The starting design was a 123-residue nanobody (VHH) directed at an antitoxin epsilon/PezA domain-containing protein from Fusobacterium. Both chains are numbered sequentially, without an antibody numbering scheme.

Target sequence: MDSLYEVSQINEVNREGAAQILAKYRRYKENNNLKDGDNLVLDELENELVILYNSAFHPKTIKEAEKNENQLKLLHKIINKLTERK

Starting nanobody: QVQLQESGGGLVQAGGSLRLSCTTSGLTSSIGILSWFRQAPGEEREFVGAIRPIIDQTDYADSVKGRFTISRDNAKNTFYLQMNSLKTEDTAVYYCAATRSTLSLPEESFRYWGQGTQVTVSS

Modelled complex:
């Protein structure tokens, strides 16, 4: 088992990152009057963010925590692309 | 209703090139991931490559990396698989598949599938 302290540190960063991205996405929805069902890919993105946020509360190997980190970076890139000013 | 249709399969000599097309219809908003899979007789279906259209990010199986390229033409609602330096081992039925997910690449995550197109590479 990887160091519990090291895994906990990565998970804490992942949890904070997921919360920030989720807040950014929800503000984007509010500012653009988007509702659930208006864009199915966006609905799926929110679900994926919620799943990653929740997974960061559970102990994992360092490899699993790094996988979550990479997925958050990918979601951040996608959200940034979708929220670019017109 | 999402529909995918592959085309461009056929017979080609080893070392040659072939371009497959995947035309999408019924999709009005967006695809999270579009992937190509292939299945040779008696084998399990295997991942070939994928594109995340929102960010134009591509990913490839090690066995085709450097030889295959995925691209798209938004005006034609079409994705392409350019296959270069073909080997007899590339002989398979090729499928395009799509999902609204942006993260998940495993085959079971893909909701929409084409019928497949045969690629045969002769020595």
């Amino acid at each position: 088992m990887d160091s519990l302290y090291e895994v906990s540190q990565i998970n804490e960063v992942n949890r904070e990152g997921a919360a920030q991205i989720l807040a950014k996405y929800r503000r984007y929805k509010e500012n653009n009057n988007l509702k659930d069902g208006d864009n199915l890919v966006l609905d799926e993105l929110e679900n994926e963010l919620v799943i990653l946020y929740n997974s960061a509360f559970h102990p994992k190997t360092i490899k699993e925590a790094e996988k979550n980190e990479n997925q958050l970076k990918l979601l951040h890139k996608i959200i940034n692309k979708l929220t670019e000013r017109k | 209703q999402v529909q995918l249709q592959e085309s461009g399969g056929g017979l080609v000599q080893a070392g040659g090139s072939l371009r497959l097309s995947c035309t999408t219809s019924g999709l009005t908003s967006s695809i999270g991931i579009l992937s190509w899979f292939r299945q040779a007789p008696g084998e399990e279906r295997e991942f070939v490559g994928a594109i995340r259209p929102i960010i134009d990010q591509t990913d490839y199986a090690d066995s085709v990396k450097g030889r295959f390229t995925i691209s798209r033409d938004n005006a034609k609602n079409t994705f392409y698989l350019q296959m270069n330096s073909l080997k007899t081992e590339d002989t398979a039925v090729y499928y395009c598949a799509a999902t609204r997910s942006t993260l998940s690449l495993p085959e079971e995550s893909f909701r929409y599938w084409g019928q497949g197109t045969q690629v045969t590479v002769s020595s």

The nanobody sat against a largely helical surface. In CDR2, Arg52 lay against target Leu74, while Ile54 and Ile55 together covered target Lys77, Ile78, Lys81 and Leu82. In CDR3, Arg100 touched target Leu40, and Ser101, Thr102 and Leu103 all hydrogen-bonded to target Glu48. All structures and binding changes described here were predicted by computation, and none was observed experimentally. Each mutant was made by editing the running best nanobody and was compared with it.

## Mutant 1: positions 52 and 55

The first mutant had phenylalanine in place of Arg52, which touched target Leu74, and valine in place of Ile55, which touched target Lys77, Ile78 and Lys81. It was predicted to bind worse and was set aside. No reliable pose emerged, so the contacts offered no explanation.

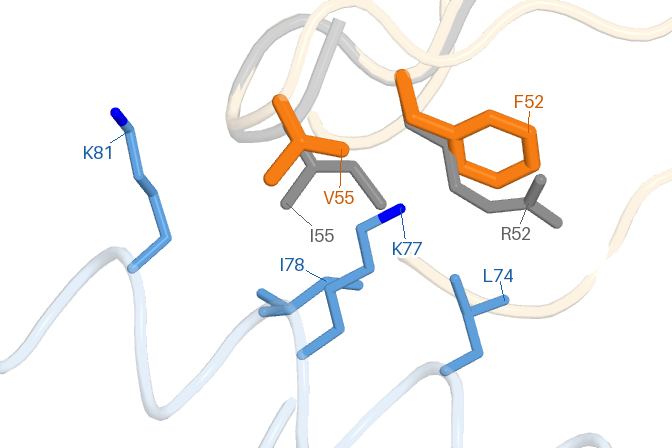
Phe52 and Val55 overlaid on the earlier pose near target Leu74, Lys77, Ile78 and Lys81, with old side chains gray, new ones orange and target residues blue. Only one of the repeated predictions is pictured each time, with dashes for its possible hydrogen bonds; a bond that most other predictions lack is treated as absent in the text.

## Mutant 2: position 30

The only edit was tyrosine in place of Ser30, a CDR1 residue that grazed target Val41. Predicted binding was essentially unchanged, and the starting design was retained. The ring rested on target Asn39, a loop residue, which suggested room for bulk but little reward for it.

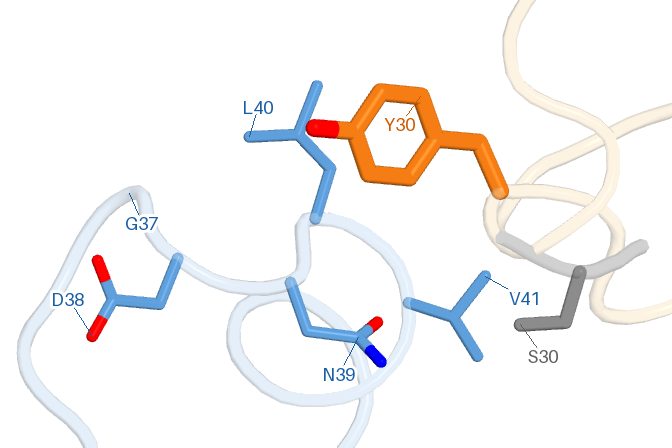
Tyr30 beside target Asn39, Leu40 and Val41.

## Mutant 3: positions 30, 52 and 103

This mutant carried lysine in place of Ser30, leucine in place of Arg52 and isoleucine in place of Leu103. Ser30 had skimmed target Val41, Arg52 had met target Leu74, and Leu103 had nestled among target Glu48, Gln71, Leu74 and Leu75. The predicted effect was negative, and the edits were dropped.

Lys30 reached target Leu40, Leu52 shifted to target Ile78, and Ile103 kept its neighbors but lacked the backbone hydrogen bond to target Glu48. The binder's Ile54 and Ile55 also changed partners. A new salt bridge from Arg100 to target Glu44 apparently did not offset this rearrangement.

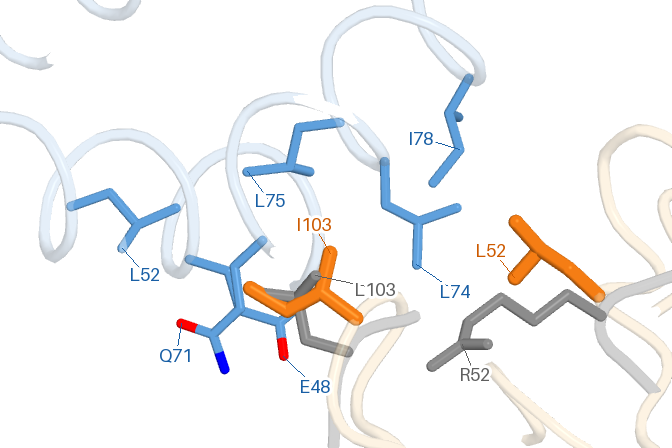
Binder Ile103 and Leu52 with target Glu48, Gln71, Leu74, Leu75 and Ile78.

## Mutant 4: positions 30, 31 and 103

Asparagine in place of Ser30 and leucine in place of Ile31 altered two residues that brushed target Val41. Tyrosine in place of Leu103 altered the contact with target Glu48, Gln71, Leu74 and Leu75. The mutant underperformed in silico and was discarded. Its pose was uncertain, leaving crowding by the tyrosine only a possibility.

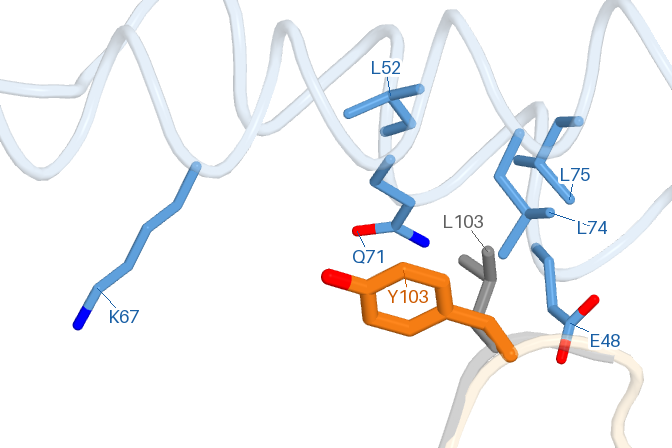
Tyr103 near target Glu48, Gln71, Leu74 and Leu75.

## Mutant 5: positions 52, 55 and 100

The edits were lysine in place of Arg52, alanine in place of Ile55 and histidine in place of Arg100. The old residues touched, respectively, target Leu74, the target patch around Ile78, and target Leu40. A large predicted loss ruled the mutant out. It had no dependable pose, although alanine would plausibly have left much of that patch uncovered.

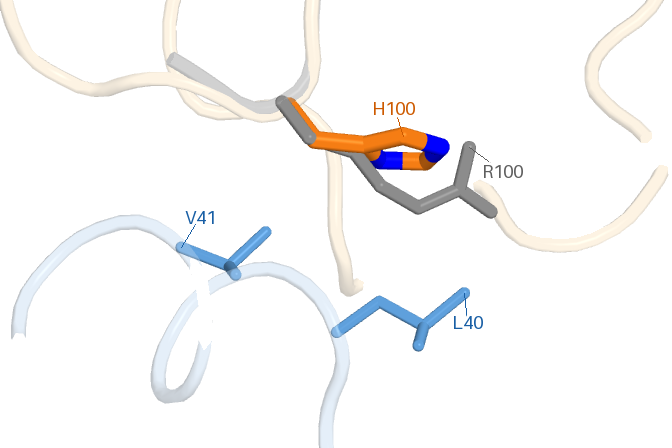
His100 overlaid on the earlier pose beside target Leu40 and Val41.

## Mutant 6: position 100

Serine in place of Arg100 shortened a side chain that had leaned on target Leu40. The edit was predicted to improve binding, and the mutant became the running best. Ser100 touched both target Leu40 and Val41, while the binder's Ser30 now packed against target Leu40 and hydrogen-bonded to its backbone. Removing a long, charged side chain probably let CDR1 settle against this hydrophobic spot.

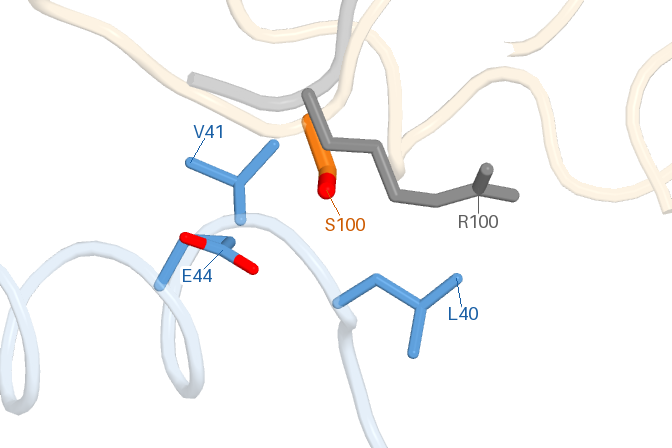
Ser100 with target Leu40, Val41 and Glu44.

## Mutant 7: positions 29, 102 and 103

Proline in place of Ser29 changed a residue whose backbone bonded to target Asn39. It came with serine in place of Thr102, which touched target Leu45 and Ile78, and glutamate in place of Leu103, which lay against target Leu74 and Leu75. Both old CDR3 residues also bonded to target Glu48. The mutant was predicted to bind far worse and was rejected. No trustworthy pose was found, but a carboxylate beside target Glu48 and two leucines would be expected to be costly.

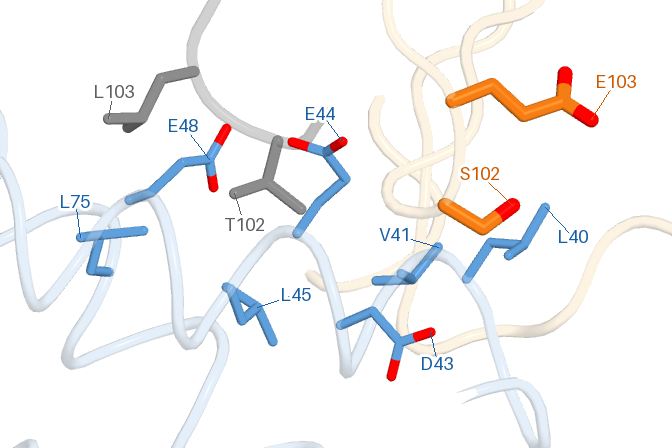
Glu103 and Ser102 overlaid on the earlier pose near target Leu45, Glu48 and Leu75.

## Mutant 8: positions 30, 102 and 109

This mutant had asparagine in place of Ser30, asparagine in place of Thr102 and alanine in place of Ser109. Ser30 had bonded to the backbone of target Leu40, Thr102 had bonded to target Glu48 while touching Leu45 and Ile78, and Ser109 had no stable contact. It outperformed in silico, and all three edits were carried forward.

Asn30 preserved the serine's contacts, and Ala109 made none. Asn102 kept both bonds to target Glu48, added one to the backbone of target Val41, and packed against target Glu48, Leu75 and Ile78. An amide reaches farther than a hydroxyl and may have helped, though no edit was isolated.

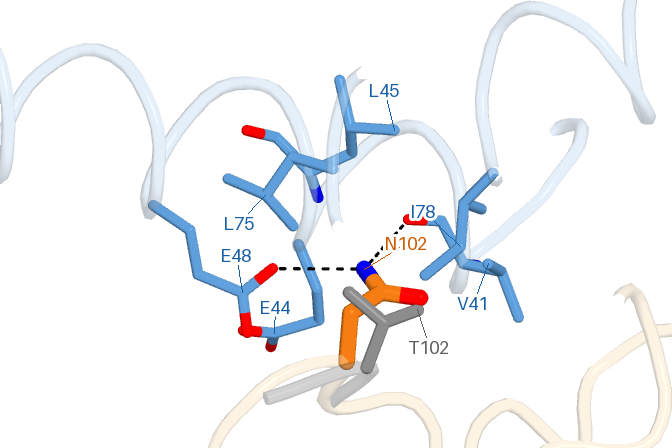
Asn102 among target Val41, Glu48, Leu75 and Ile78.

## Mutant 9: positions 30 and 102

Valine in place of Asn30 and lysine in place of Asn102 removed residues that bonded to target Leu40 and to target Val41 and Glu48, respectively. The pair was predicted to impair binding severely and was not kept. The pose was unresolved, but valine has no hydrogen-bonding side chain, and lysine may have been too long despite the nearby negative charge.

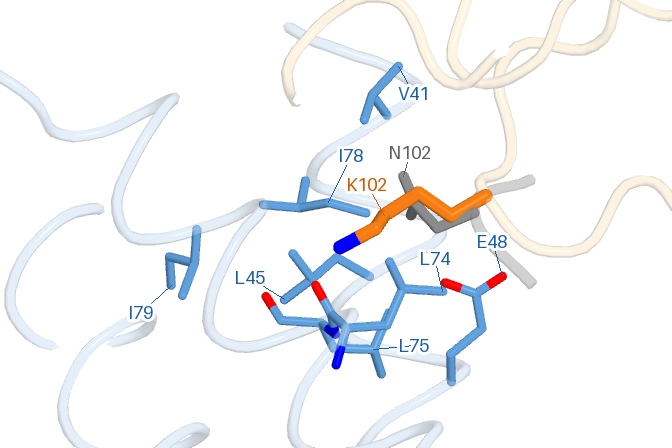
Lys102 overlaid on the earlier pose among target Val41, Leu45, Glu48 and Ile78.

## Mutant 10: positions 32, 52 and 103

Here there was asparagine in place of Gly32, isoleucine in place of Arg52 and valine in place of Leu103. Gly32 had grazed target Val41, while the other two both touched target Leu74, with Leu103 also reaching target Glu48, Gln71 and Leu75. The predicted effect was strongly negative, so the running best stood. Without a credible pose, the cause remained open.

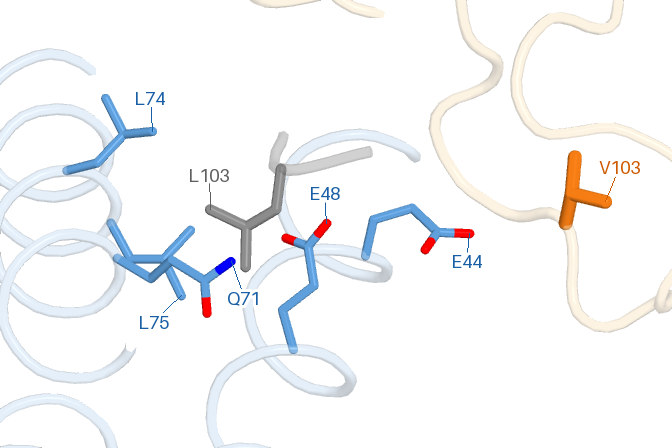
Val103 overlaid on the earlier pose near target Glu48, Gln71, Leu74 and Leu75.

## Mutant 11: positions 28, 30 and 102

Isoleucine in place of Thr28, which had no lasting contact, accompanied two reversions. These were serine in place of Asn30, bonded to target Leu40, and threonine in place of Asn102, bonded to target Val41 and Glu48. The result was a predicted loss, and the asparagines stayed. Ile28 made no stable contact, and the hydrogen bonds to the target backbone at Leu40 and Val41 disappeared, consistent with a contribution from one or both amides.

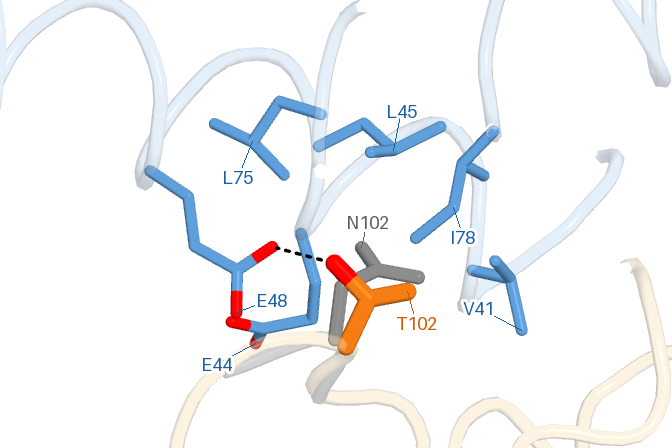
Thr102 with target Val41, Leu45, Glu48 and Ile78.

## Mutant 12: positions 57 and 102

The edits were arginine in place of Gln57, which lightly touched target Leu74, and valine in place of Asn102, which bonded to target Val41 and Glu48. The mutant was predicted to bind worse and was abandoned. Arg57 brought a positive charge close to target Lys77. Val102 touched only target Ile78, and the binder's Leu103 lost its backbone bond to target Glu48. Repulsion and lost hydrogen bonds could both have contributed.

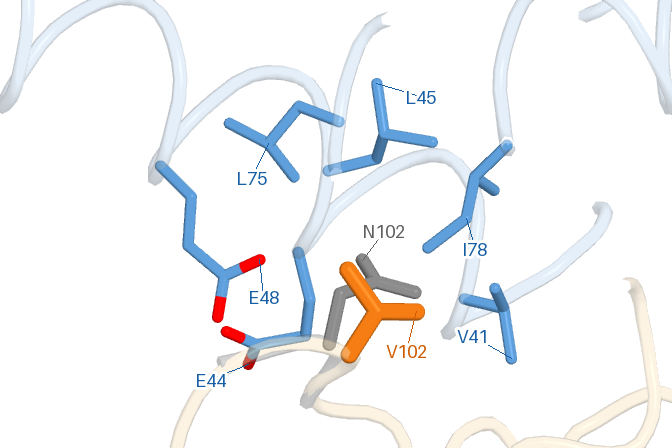
Val102 with target Val41, Glu48 and Ile78.

## Mutant 13: positions 53 and 106

Valine in place of Pro53 in CDR2 and serine in place of Pro106 in CDR3 changed two residues with no persistent target contact. The predicted effect was positive, and this mutant became the running best.

Neither new residue engaged the target. Elsewhere, Ser29 gained a backbone bond to target Asn39, Ile55 packed against target Lys81, and Gln57 bonded to target Lys77. Asn102 gave up its bond to target Val41 and contact with Leu75, and Leu103 its backbone bond to target Glu48. Removing the prolines may have let the loops adjust, but these mixed changes did not clearly explain the result.

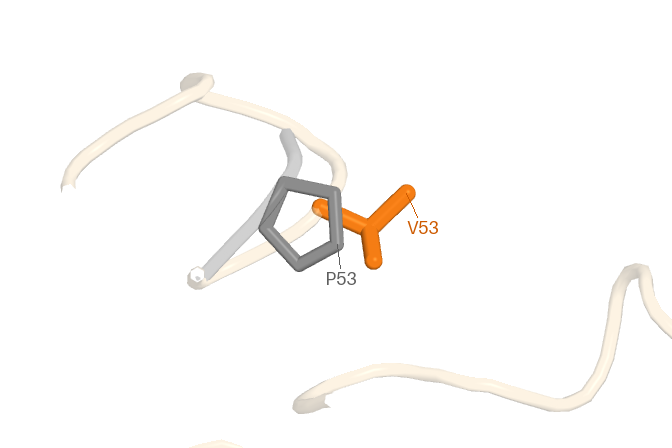
Val53, with no target residue close enough to be drawn.

## Mutant 14: position 102

Tyrosine in place of Asn102 enlarged a residue that bonded twice to target Glu48 and touched target Leu45 and Ile78. This edit was predicted to impair binding greatly and was rejected. Tyr102 packed widely and bonded to the backbone of target Glu44 and Leu45, but lost both bonds to target Glu48. Those bonds apparently mattered more than added contact area.

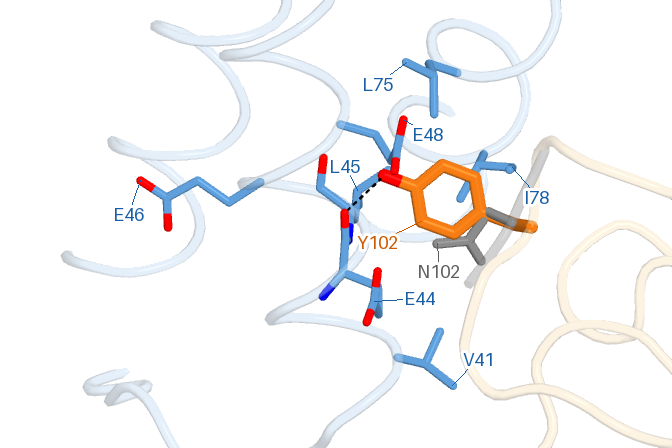
Tyr102 among target Glu44, Leu45, Glu48, Leu75 and Ile78.

## Mutant 15: positions 30, 54 and 57

This mutant combined serine in place of Asn30, leucine in place of Ile54 and tyrosine in place of Gln57. Asn30 and Gln57 had bonded to target Leu40 and Lys77, respectively, and Ile54 had covered target Ile78, Lys81 and Leu82. It underperformed badly in silico and was dropped. Both hydrogen bonds were lost, as was Ser29's bond to target Asn39, and Leu54 moved to target Val41 and Leu42. New contacts elsewhere apparently could not compensate for the displaced CDR2.

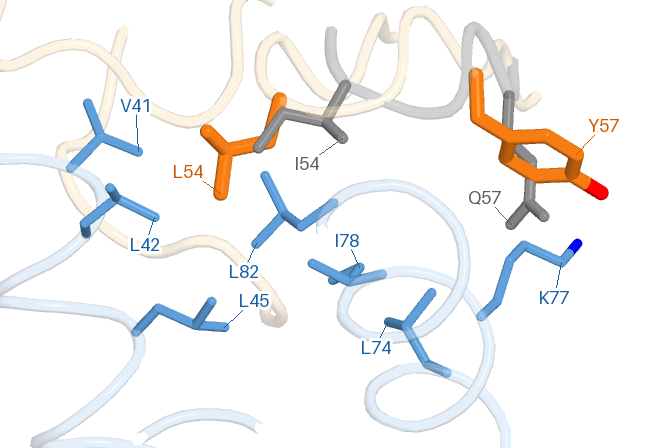
Leu54 and Tyr57 with target Val41, Leu42, Lys77 and Ile78.

## Mutant 16: positions 31 and 103

Glycine in place of Ile31, which skimmed target Val41, was paired with asparagine in place of Leu103, which sat among target Glu48, Gln71, Leu74 and Leu75. The predicted loss was large, and neither edit was kept. Asn103 made only glancing contacts, and the binder's Ser29 and Asn30 lost their hold on target Asn39 and Leu40. A polar residue probably suited the leucine patch poorly, while glycine may have loosened CDR1.

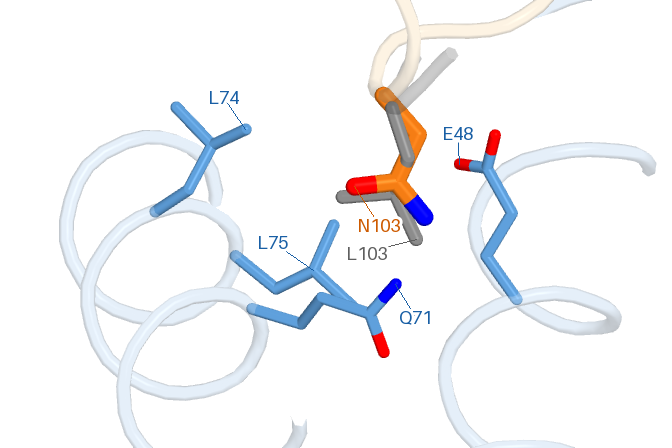
Asn103 near target Glu48, Gln71, Leu74 and Leu75.

## Mutant 17: positions 30 and 102

Methionine in place of Asn30 and tyrosine in place of Asn102 altered the residues bonded to target Leu40 and Glu48, respectively. The mutant was predicted to bind much worse, leaving the running best unchanged. Met30 had no stable contact, Tyr102 touched only target Val41 and Ile78, and several contacts elsewhere lapsed. Tyrosine alone had already caused a large predicted loss, so methionine's share was unclear.

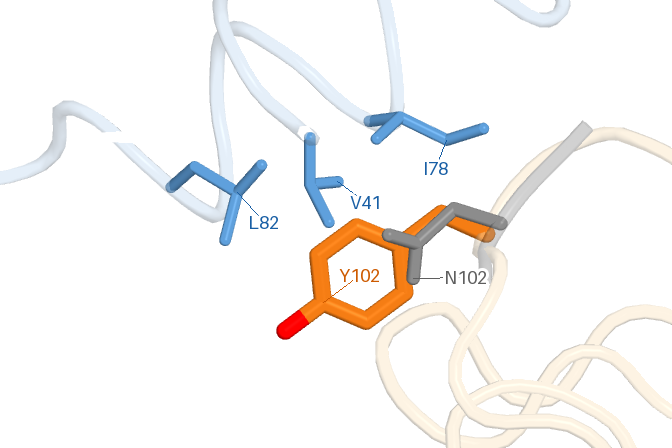
Tyr102 near target Val41, Ile78 and Leu82, with the old binder laid onto the new pose.

## The resulting design and its interface

Mutant 13 was the overall best, with a confidently modelled interface and far better predicted binding than the start. It differed from the start at Asn30, Val53, Ser100, Asn102, Ser106 and Ala109.

Final nanobody: QVQLQESGGGLVQAGGSLRLSCTTSGLTSNIGILSWFRQAPGEEREFVGAIRVIIDQTDYADSVKGRFTISRDNAKNTFYLQMNSLKTEDTAVYYCAATSSNLSLSEEAFRYWGQGTQVTVSS

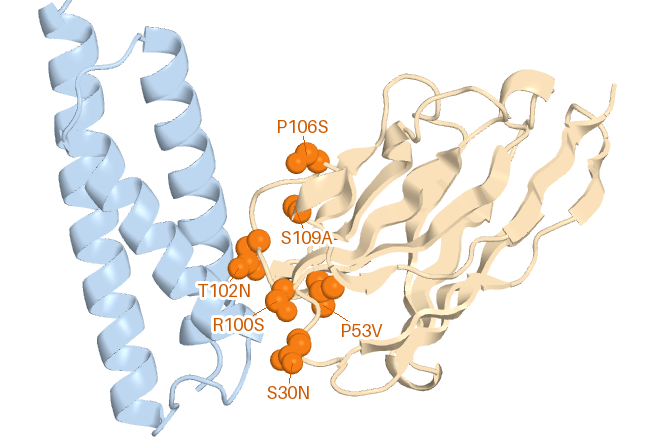
The final complex, with the target pale blue, the binder pale orange and side chains differing from the start as orange spheres.

The predictions favored a compact polar residue at binder position 102, preferably asparagine, hydrogen-bonded to target Glu48. Beside it, they favored leucine at 103 against target Leu74 and Leu75. They also favored a small serine at 100 against target Leu40 and Val41, with the binder's Ser29 and Asn30 bonding to target Asn39 and Leu40. In CDR2, the preferred arrangement kept Arg52 on target Leu74, Ile54 and Ile55 around target Ile78, and a neutral Gln57 bonded to target Lys77. Replacing the prolines at 53 and 106 was favored as a pair.

The clearest thing to avoid was tyrosine at binder position 102. The predictions also disfavored lysine or valine there, positive charge facing target Lys77, and every replacement tried at binder positions 52, 54, 55 and 103, although each of these was tested only alongside other edits.